# Fitting a nanobody to the helices and loops of DarP

How does a binder grip a surface where greasy and charged groups lie side by side? Covering leucines and alanines is usually favorable, but charged side chains and exposed backbone give up their water reluctantly unless they find new partners. This site on DarP, the dual-action ribosomal maturation protein of Gammaproteobacteria, poses that problem.

The target sequence is: MSENEEPIEDDEIELVSKTQLKRESLALRDLGATLVALSDQQLKRMPLPENIAAAVSEARRIKKHGALKRQLQYLGKLLRHSDPEPIRLALERLEEGHIEDRARFHRIEQWRDRLLSEGDSALGELVAEHPAVDRQHLRQLLRKAEKERKAEKPPATARVIFKYLRQLIATD

The starting binder, a 116-residue nanobody, is: QLQLVESGGGLVQAGGSLRLSCTASGSALLMGWFRQGPGKEREFVAVILVGIGNTYYVDSVKGRFTISRDNAKNTLYLQMNSLKSEDTAVYYCAAKGLFNGGATYWGKGTRVTVSS

Structure prediction before any mutation:
């Protein structure tokens, strides 16, 4: 026999329901595992009912893998009996913050690299996009970075340029 | 999408050591190692809960393997000491992030061969 499924109409409805319930239980266990793995600061931002907070705290103290798996199963049951949606929304807000931070960081890196490699061409484009830029100050930084590169010194000024760009782009 | 790239596999004599590395393209909350030996199913080896630093190991590697992470480089390590022939396997890096309901992402694997 290839499966443990039953062969008939009630069994088909029940099999779909069992499969759906199994998938929901796995998702809630994954949600529980996510909560357990958060930093203390991240966890404090979660809207956890007392019983779920206690179960998460207990899971974080467990040293043996087998015991942790059983506690995560129990946590999944607790999540199923409560409304997990506020918790899911809070995790999504954390995710959105991380994505936005990564995208902004990448754009700042791109501007820094273009300024260092392309000079005035990239500077003109930056001024067009961010009119508040201190063109004279940034030119001084670019000249200093060029001297550091030609003298084979550590690229300290490239870091200063990154910090300046981060502040400039964040005010927009 | 979280990308995971493993390295550090190779051929080593029994009793020797290897250090596996896995670089992640983004943030992860759980990172770990799994392995698949010849003709066997993929099995859990070790995991680290990144936010709190807790580590867990399968019993057969306790005391020999150490999982660790360099937060600055977003790189997971597995230090494997006192290697045995039964440790021969393809080792896979795995991670869960905040994304996609905690879905697990897998690397392509790195081969470890322990010769007698």
């Amino acid at each position: 026999m290839s499966e443990n499924e039953e062969p008939i109409e009630d069994d088909e409805i029940e099999l779909v329901s069992k499969t759906q319930l199994k998938r929901e239980s796995l998702a809630l266990r994954d949600l529980g595992a996510t909560l357990v793995a958060l930093s203390d600061q991240q966890l404090k931002r979660m809207p956890l009912p007392e019983n779920i907070a206690a179960a998460v705290s207990e899971a974080r103290r467990i040293k043996k893998h087998g015991a942790l798996k059983r506690q995560l199963q129990y946590l999944g049951k607790l999540l199923r009996h409560s409304d997990p949606e506020p918790i899911r929304l809070a995790l999504e807000r954390l995710e959105e913050g991380h994505i936005e931070d990564r995208a902004r960081f990448h754009r700042i890196e791109q501007w820094r690299d273009r300024l260092l490699s392309e000079g005035d061409s990239a500077l003109g484009e930056l001024v067009a996009e961010h009119p508040a830029v201190d063109r004279q100050h940034l030119r001084q930084l670019l000249r200093k970075a060029e001297k550091e590169r030609k003298a084979e010194k550590p690229p300290a000024t490239a870091r200063v340029i990154f910090k300046y760009l981060r502040q400039l782009i964040a005010t927009d | 999408q979280l990308q995971l790239v493993e390295s550090g596999g190779g051929l080593v004599q029994a009793g020797g050591s290897l250090r596996l590395s896995c670089t992640a393209s983004g943030s992860a909350l759980l990172m770990g190692w799994f392995r698949q030996g010849p003709g066997k199913e993929r099995e859990f080896v070790a995991v680290i809960l990144v936010g709190i630093g807790n580590t867990y190991y399968v019993d057969s590697v306790k005391g020999r393997f150490t999982i660790s992470r360099d937060n600055a480089k977003n790189t997971l390590y597995l230090q494997m000491n006192s290697l045995k022939s039964e440790d021969t396997a393809v080792y896979y890096c795995a991670a869960k992030g905040l994304f996609n309901g905690g879905a697990t992402y897998w690397g392509k694997g790195t081969r470890v061969t322990v010769s007698s």

All structures and effects on binding here are a model's predictions, and none has been measured. Numbering runs sequentially along each chain, with no antibody scheme. Each round makes one substitution in the running best binder.

## Along the target's backbone

Relative to the starting design, would Asn54→Asp be expected to raise or lower binding? Lower it, most likely, and by a lot. Asn54 hydrogen-bonds to the backbone of the target's Arg60, whereas the aspartate variant cannot be placed reliably. An amide can donate a hydrogen bond and a carboxylate cannot, which may be the trouble.

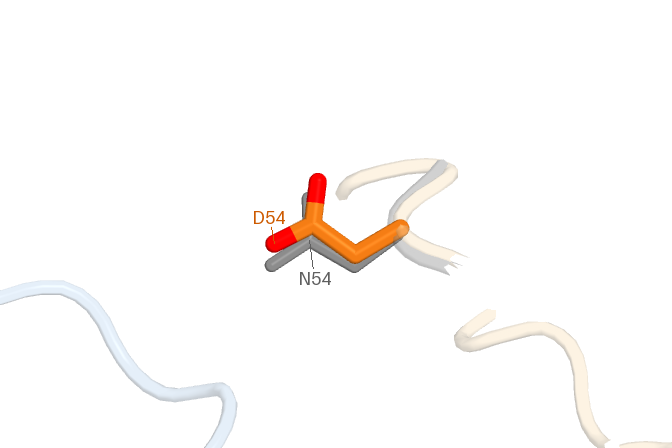
Asn54→Asp is overlaid on the new pose, with the old side chain gray, the new one orange and target residues, wherever drawn, blue. Each close-up shows one of several predicted models, with close polar atoms joined by dashes; only those that persist from model to model count as bonds in the text.

Does Gly51→Trp help or harm predicted binding? It harms it greatly. Gly51 makes a backbone-to-backbone hydrogen bond with the target's Ala37, and with tryptophan no dependable complex emerges. So close an approach probably leaves little room for a side chain.

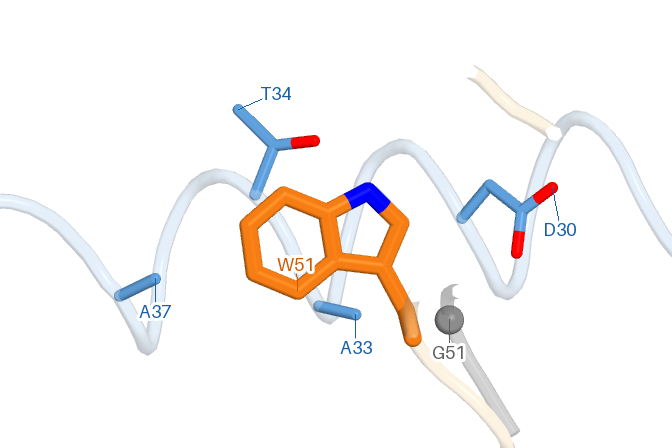
Gly51→Trp is overlaid beside the target's Asp30, Ala33, Thr34 and Ala37.

How does Tyr56→Leu rate: helpful, hurtful or neutral? It is predicted to hurt badly. Tyr56 hydrogen-bonds to the backbone of the target's Ile62 and rests against its Lys63, Lys64, His65 and Leu68. With leucine, which has neither ring nor hydroxyl, the binder's placement becomes uncertain. The starting design remains the running best.

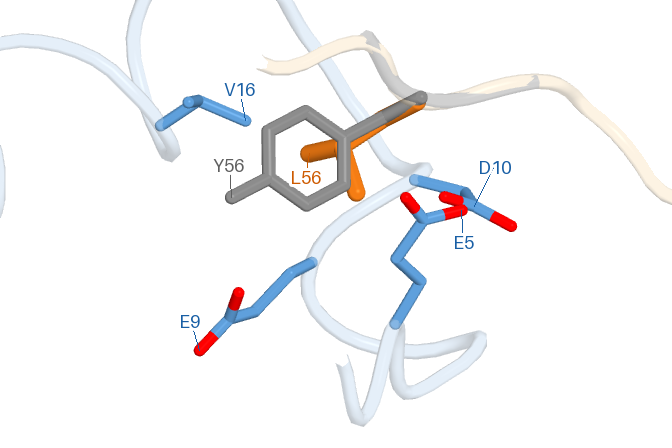
Tyr56→Leu is overlaid beside the target's Glu5, Glu9, Asp10 and Val16.

## The helical face and its neighboring loop

Should Gly101→Ile strengthen or weaken binding? Strengthen it, the model suggests, and this variant becomes the running best. Glycine only grazes the target's Asp30, while isoleucine settles against both Asp30 and Leu31, plausibly filling space that was empty.

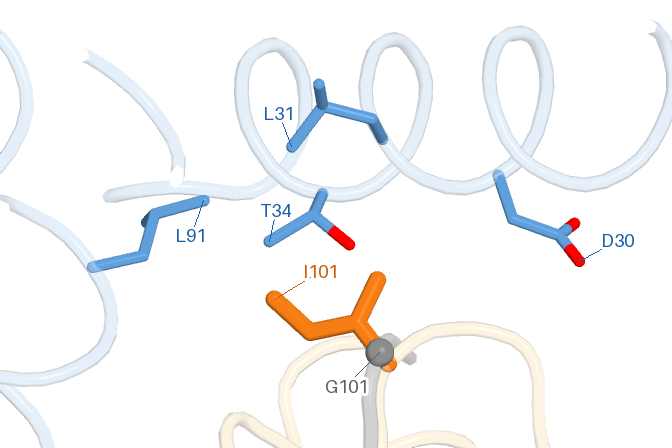
Gly101→Ile is shown with the target's Asp30, Leu31, Thr34 and Leu91.

Is Tyr56→Val a help or a harm? A harm to predicted binding. Valine still meets the target's Lys63, Lys64 and His65, but gives up the hydrogen bond and the packing against Ile62 and Leu68. A new contact between the binder's Phe99 and the target's Ile99 apparently does not compensate.

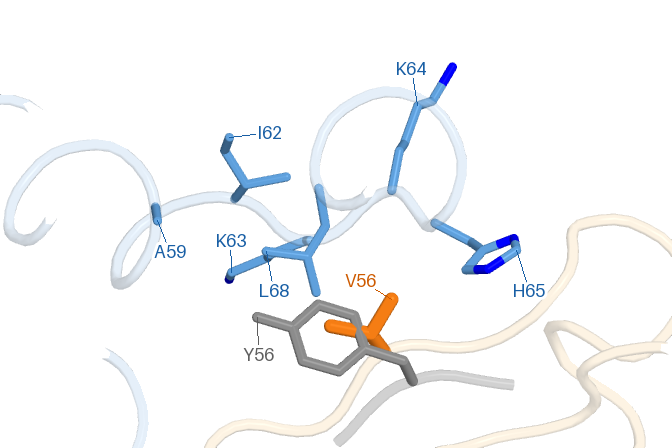
Tyr56→Val is shown with the target's Ile62, Lys63, Lys64, His65 and Leu68.

Would Ile52→Glu help, hurt or do nothing? It hurts modelled binding severely. Ile52 lies against the target's Arg60, and although glutamate looks like a natural partner for arginine, the variant finds no trustworthy pose. The useful contact here may be nonpolar, making a charge costly to bury.

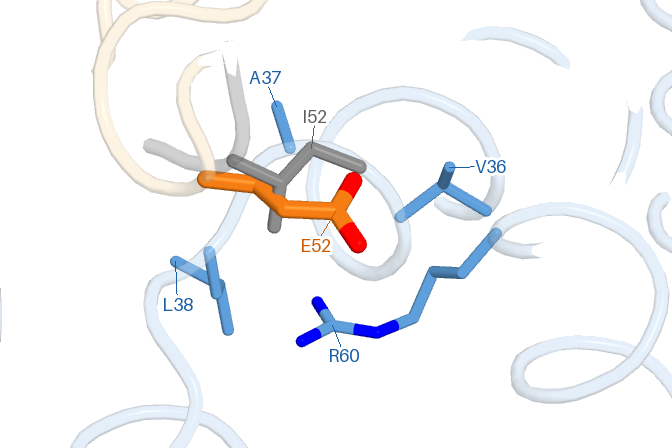
Ile52→Glu is shown with the target's Val36, Ala37, Leu38 and Arg60.

Is Ile101→Leu expected to raise or lower binding? Lower it, most likely. Leucine leaves the target's Asp30 and Leu31 for its Arg88, and the binder's Leu98 loses the target's His98. The two side chains are isomers, so the position of the branch seems to matter beyond greasiness alone.

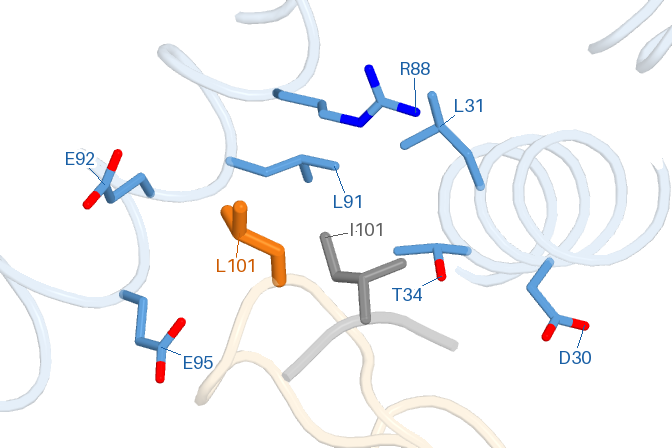
Ile101→Leu is shown with the target's Asp30, Leu31, Thr34, Arg88 and Leu91.

Does Tyr56→Trp aid or impair predicted binding? It impairs it heavily. Tyrosine's hydrogen bond and packing along the target's Ile62 loop give way to an unreliable pose. Being aromatic appears insufficient, and the loop probably suits tyrosine's particular shape and hydroxyl.

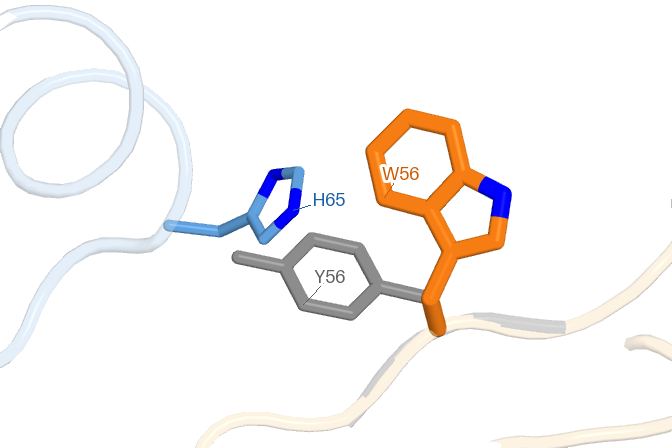
Tyr56→Trp is overlaid beside the target's His65.

## The helix end and the interface rim

Is Leu29→Val helpful, hurtful or neutral? Helpful, by prediction, and it joins Ile101 in the running best. Leucine presses on the target's Thr34 and Leu38, while valine merely brushes these and Ala37. The binder shifts, and its Leu98 loses the target's His98. These lighter contacts do not explain the gain, though a shorter side chain may allow better seating.

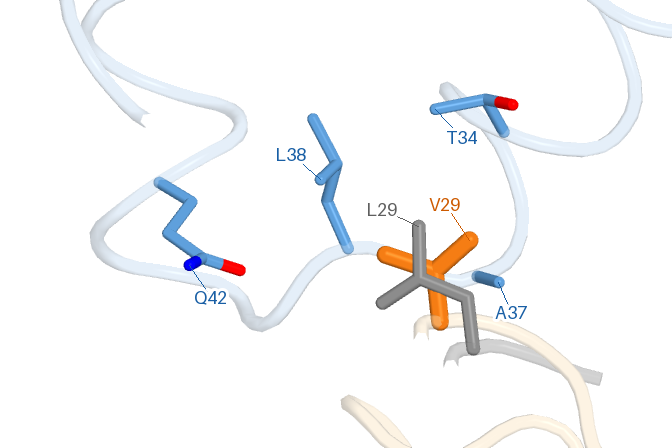
Leu29→Val is shown with the target's Thr34, Ala37, Leu38 and Gln42.

Would Ala94→Met be expected to tighten or loosen binding? Loosen it, most likely. Alanine skims the target's Leu15, and methionine finds no lasting partner. The pose moves and the binder's Leu30 loses the target's Ala37, suggesting that the added bulk acts indirectly.

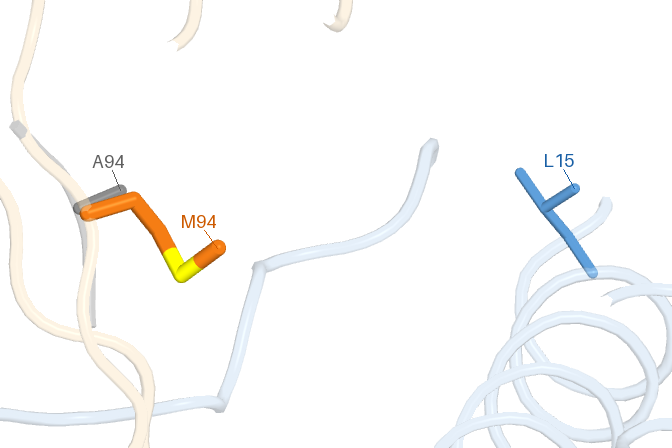
Ala94→Met is shown with the target's Leu15.

Does Gly51→Leu help or harm? It does large harm to computed binding. Leucine reaches the target's Leu38, but the binder is displaced and the backbone hydrogen bond to Ala37 disappears. As with tryptophan, bulk seems to keep the backbones apart.

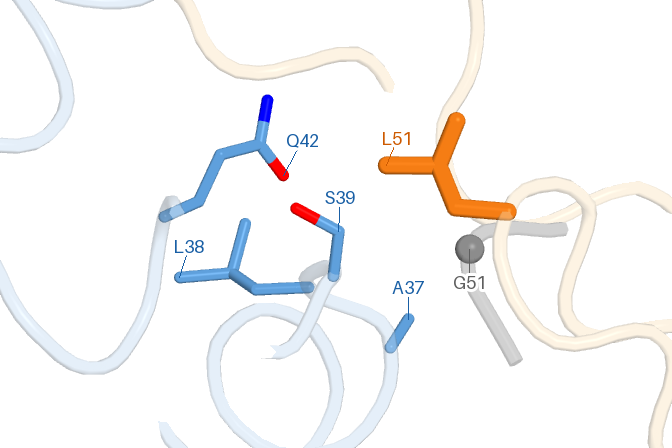
Gly51→Leu is shown with the target's Ala37, Leu38, Ser39 and Gln42.

## Around the target's acidic residues

How does Lys96→Met rate: gain, loss or neutral? Roughly neutral in the model, so lysine stays. Lysine touches the target's Leu15 and forms a salt bridge with its Asp30, while methionine simply leans on Asp30. The salt bridge may earn little once the cost of shedding water is paid.

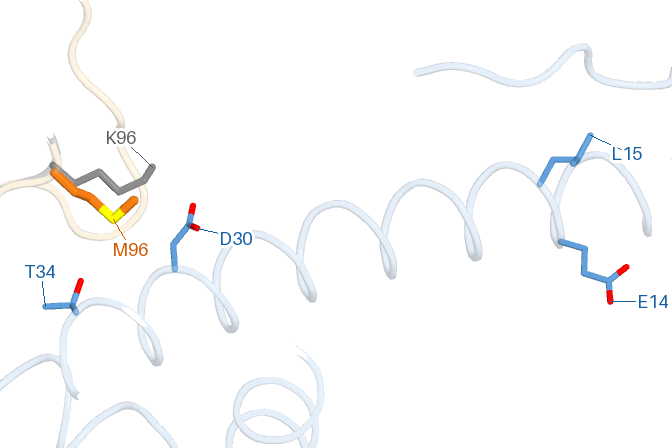
Lys96→Met is shown with the target's Glu14, Leu15, Asp30 and Thr34.

Should Ala95→Trp raise or lower predicted binding? Neither, to any real degree, and alanine is retained. Neither side chain keeps in contact with the target, which probably explains the indifference.

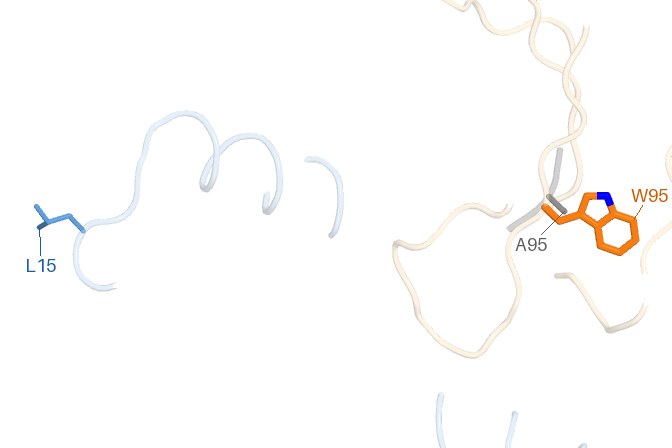
Ala95→Trp is shown with the target's Leu15.

Is Leu98→Lys good or bad for modelled binding? Bad. Leucine sits against the target's Leu94 and Glu95, whereas lysine hardly reaches Gln42 and Glu95. The binder moves, and its Ile101 loses the target's Leu91. A nearby opposite charge seems a poor exchange for nonpolar packing.

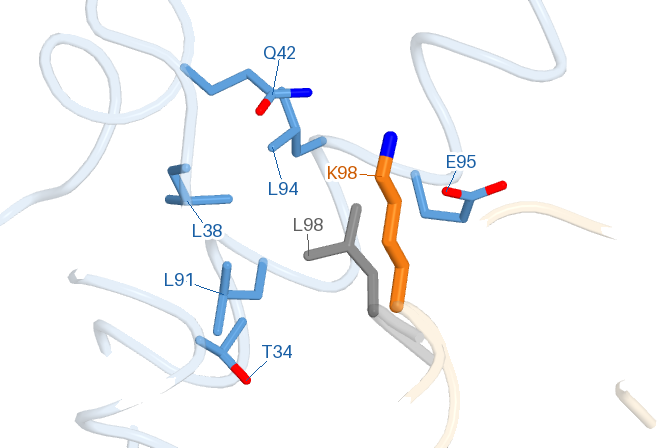
Leu98→Lys is shown with the target's Gln42, Leu91, Leu94 and Glu95.

Does Phe99→Ser help, hurt or change nothing? It is predicted to help, and enters the running best. Phenylalanine only rests on the target's Glu95, while serine hydrogen-bonds to it through both backbone and side chain. The binder's Ile101 also trades the target's Leu91 for Thr34. A polar residue plausibly suits this acidic neighbor better than a greasy ring.

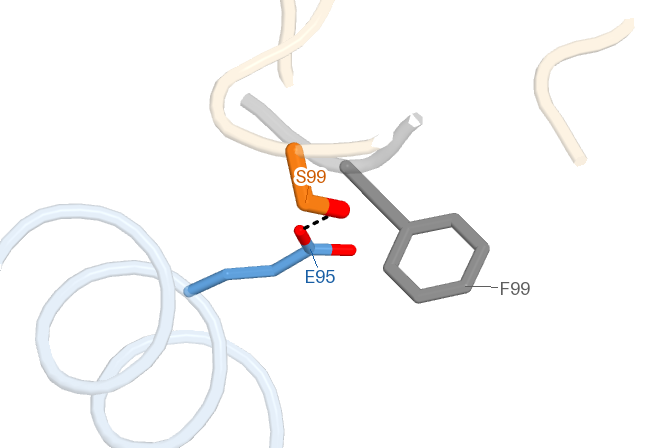
Phe99→Ser is shown with the target's Glu95.

With Ser99 in place, would Val29→Leu be expected to raise or lower binding? Lower it, most likely. Valine now packs against the target's Thr34, while leucine meets Leu38 and the pose shifts. The binder's Gly51 loses its hydrogen bond to Ala37, its Ser99 the side-chain bond to Glu95, and its Leu30 the contact with Ala33. New links from its Asn100 to the target's Glu95 and from Ile101 to Leu91 apparently fall short.

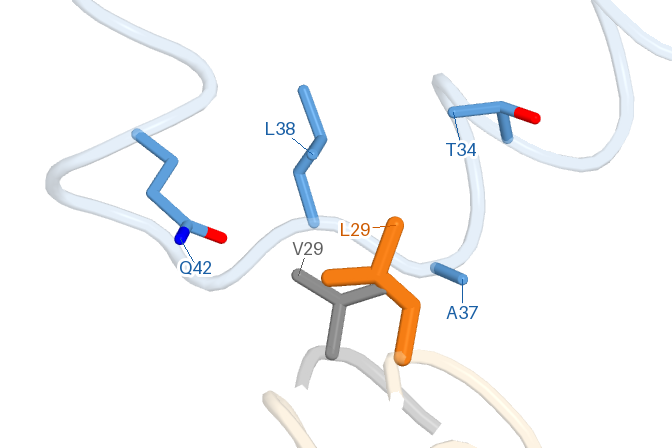
Val29→Leu is shown with the target's Thr34, Ala37, Leu38 and Gln42.

Does Ser99→Lys help or harm predicted binding? Neither, really, so serine stays. Lysine lies against the target's Glu95 without serine's hydrogen bonds. Those bonds therefore look replaceable, perhaps by charge attraction.

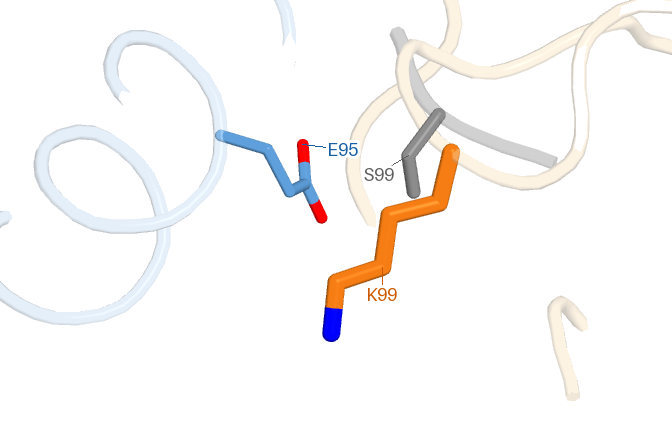
Ser99→Lys is shown with the target's Glu95.

## The whole interface

The best design overall carries Leu29→Val, Phe99→Ser and Gly101→Ile. It ranks far above the start, with a confidently predicted interface.

Its sequence is: QLQLVESGGGLVQAGGSLRLSCTASGSAVLMGWFRQGPGKEREFVAVILVGIGNTYYVDSVKGRFTISRDNAKNTLYLQMNSLKSEDTAVYYCAAKGLSNIGATYWGKGTRVTVSS

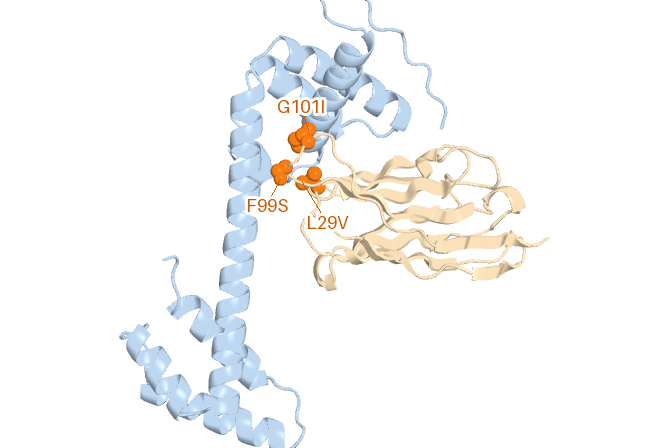
The final complex has the target in pale blue, the binder in pale orange and the side chains that differ from the start as orange spheres.

What does DarP want from a binder? The predictions favor close pairing with its backbone, from the binder's Gly51 to the target's Ala37, Asn54 to Arg60 and Tyr56 to Ile62, with nonpolar Ile52 against Arg60. On the helices, they favor a compact valine at binder position 29, leucine at 98, isoleucine at 101 and a polar residue at 99. Position 96 accepts lysine or methionine, and 95 tolerates bulk.

They disfavor bulk at binder positions 51 and 94, leucine at 29 or 101, and every tested replacement for Tyr56. They also warn against acids at 52 and 54 and lysine at 98, however inviting the target's opposite charges look.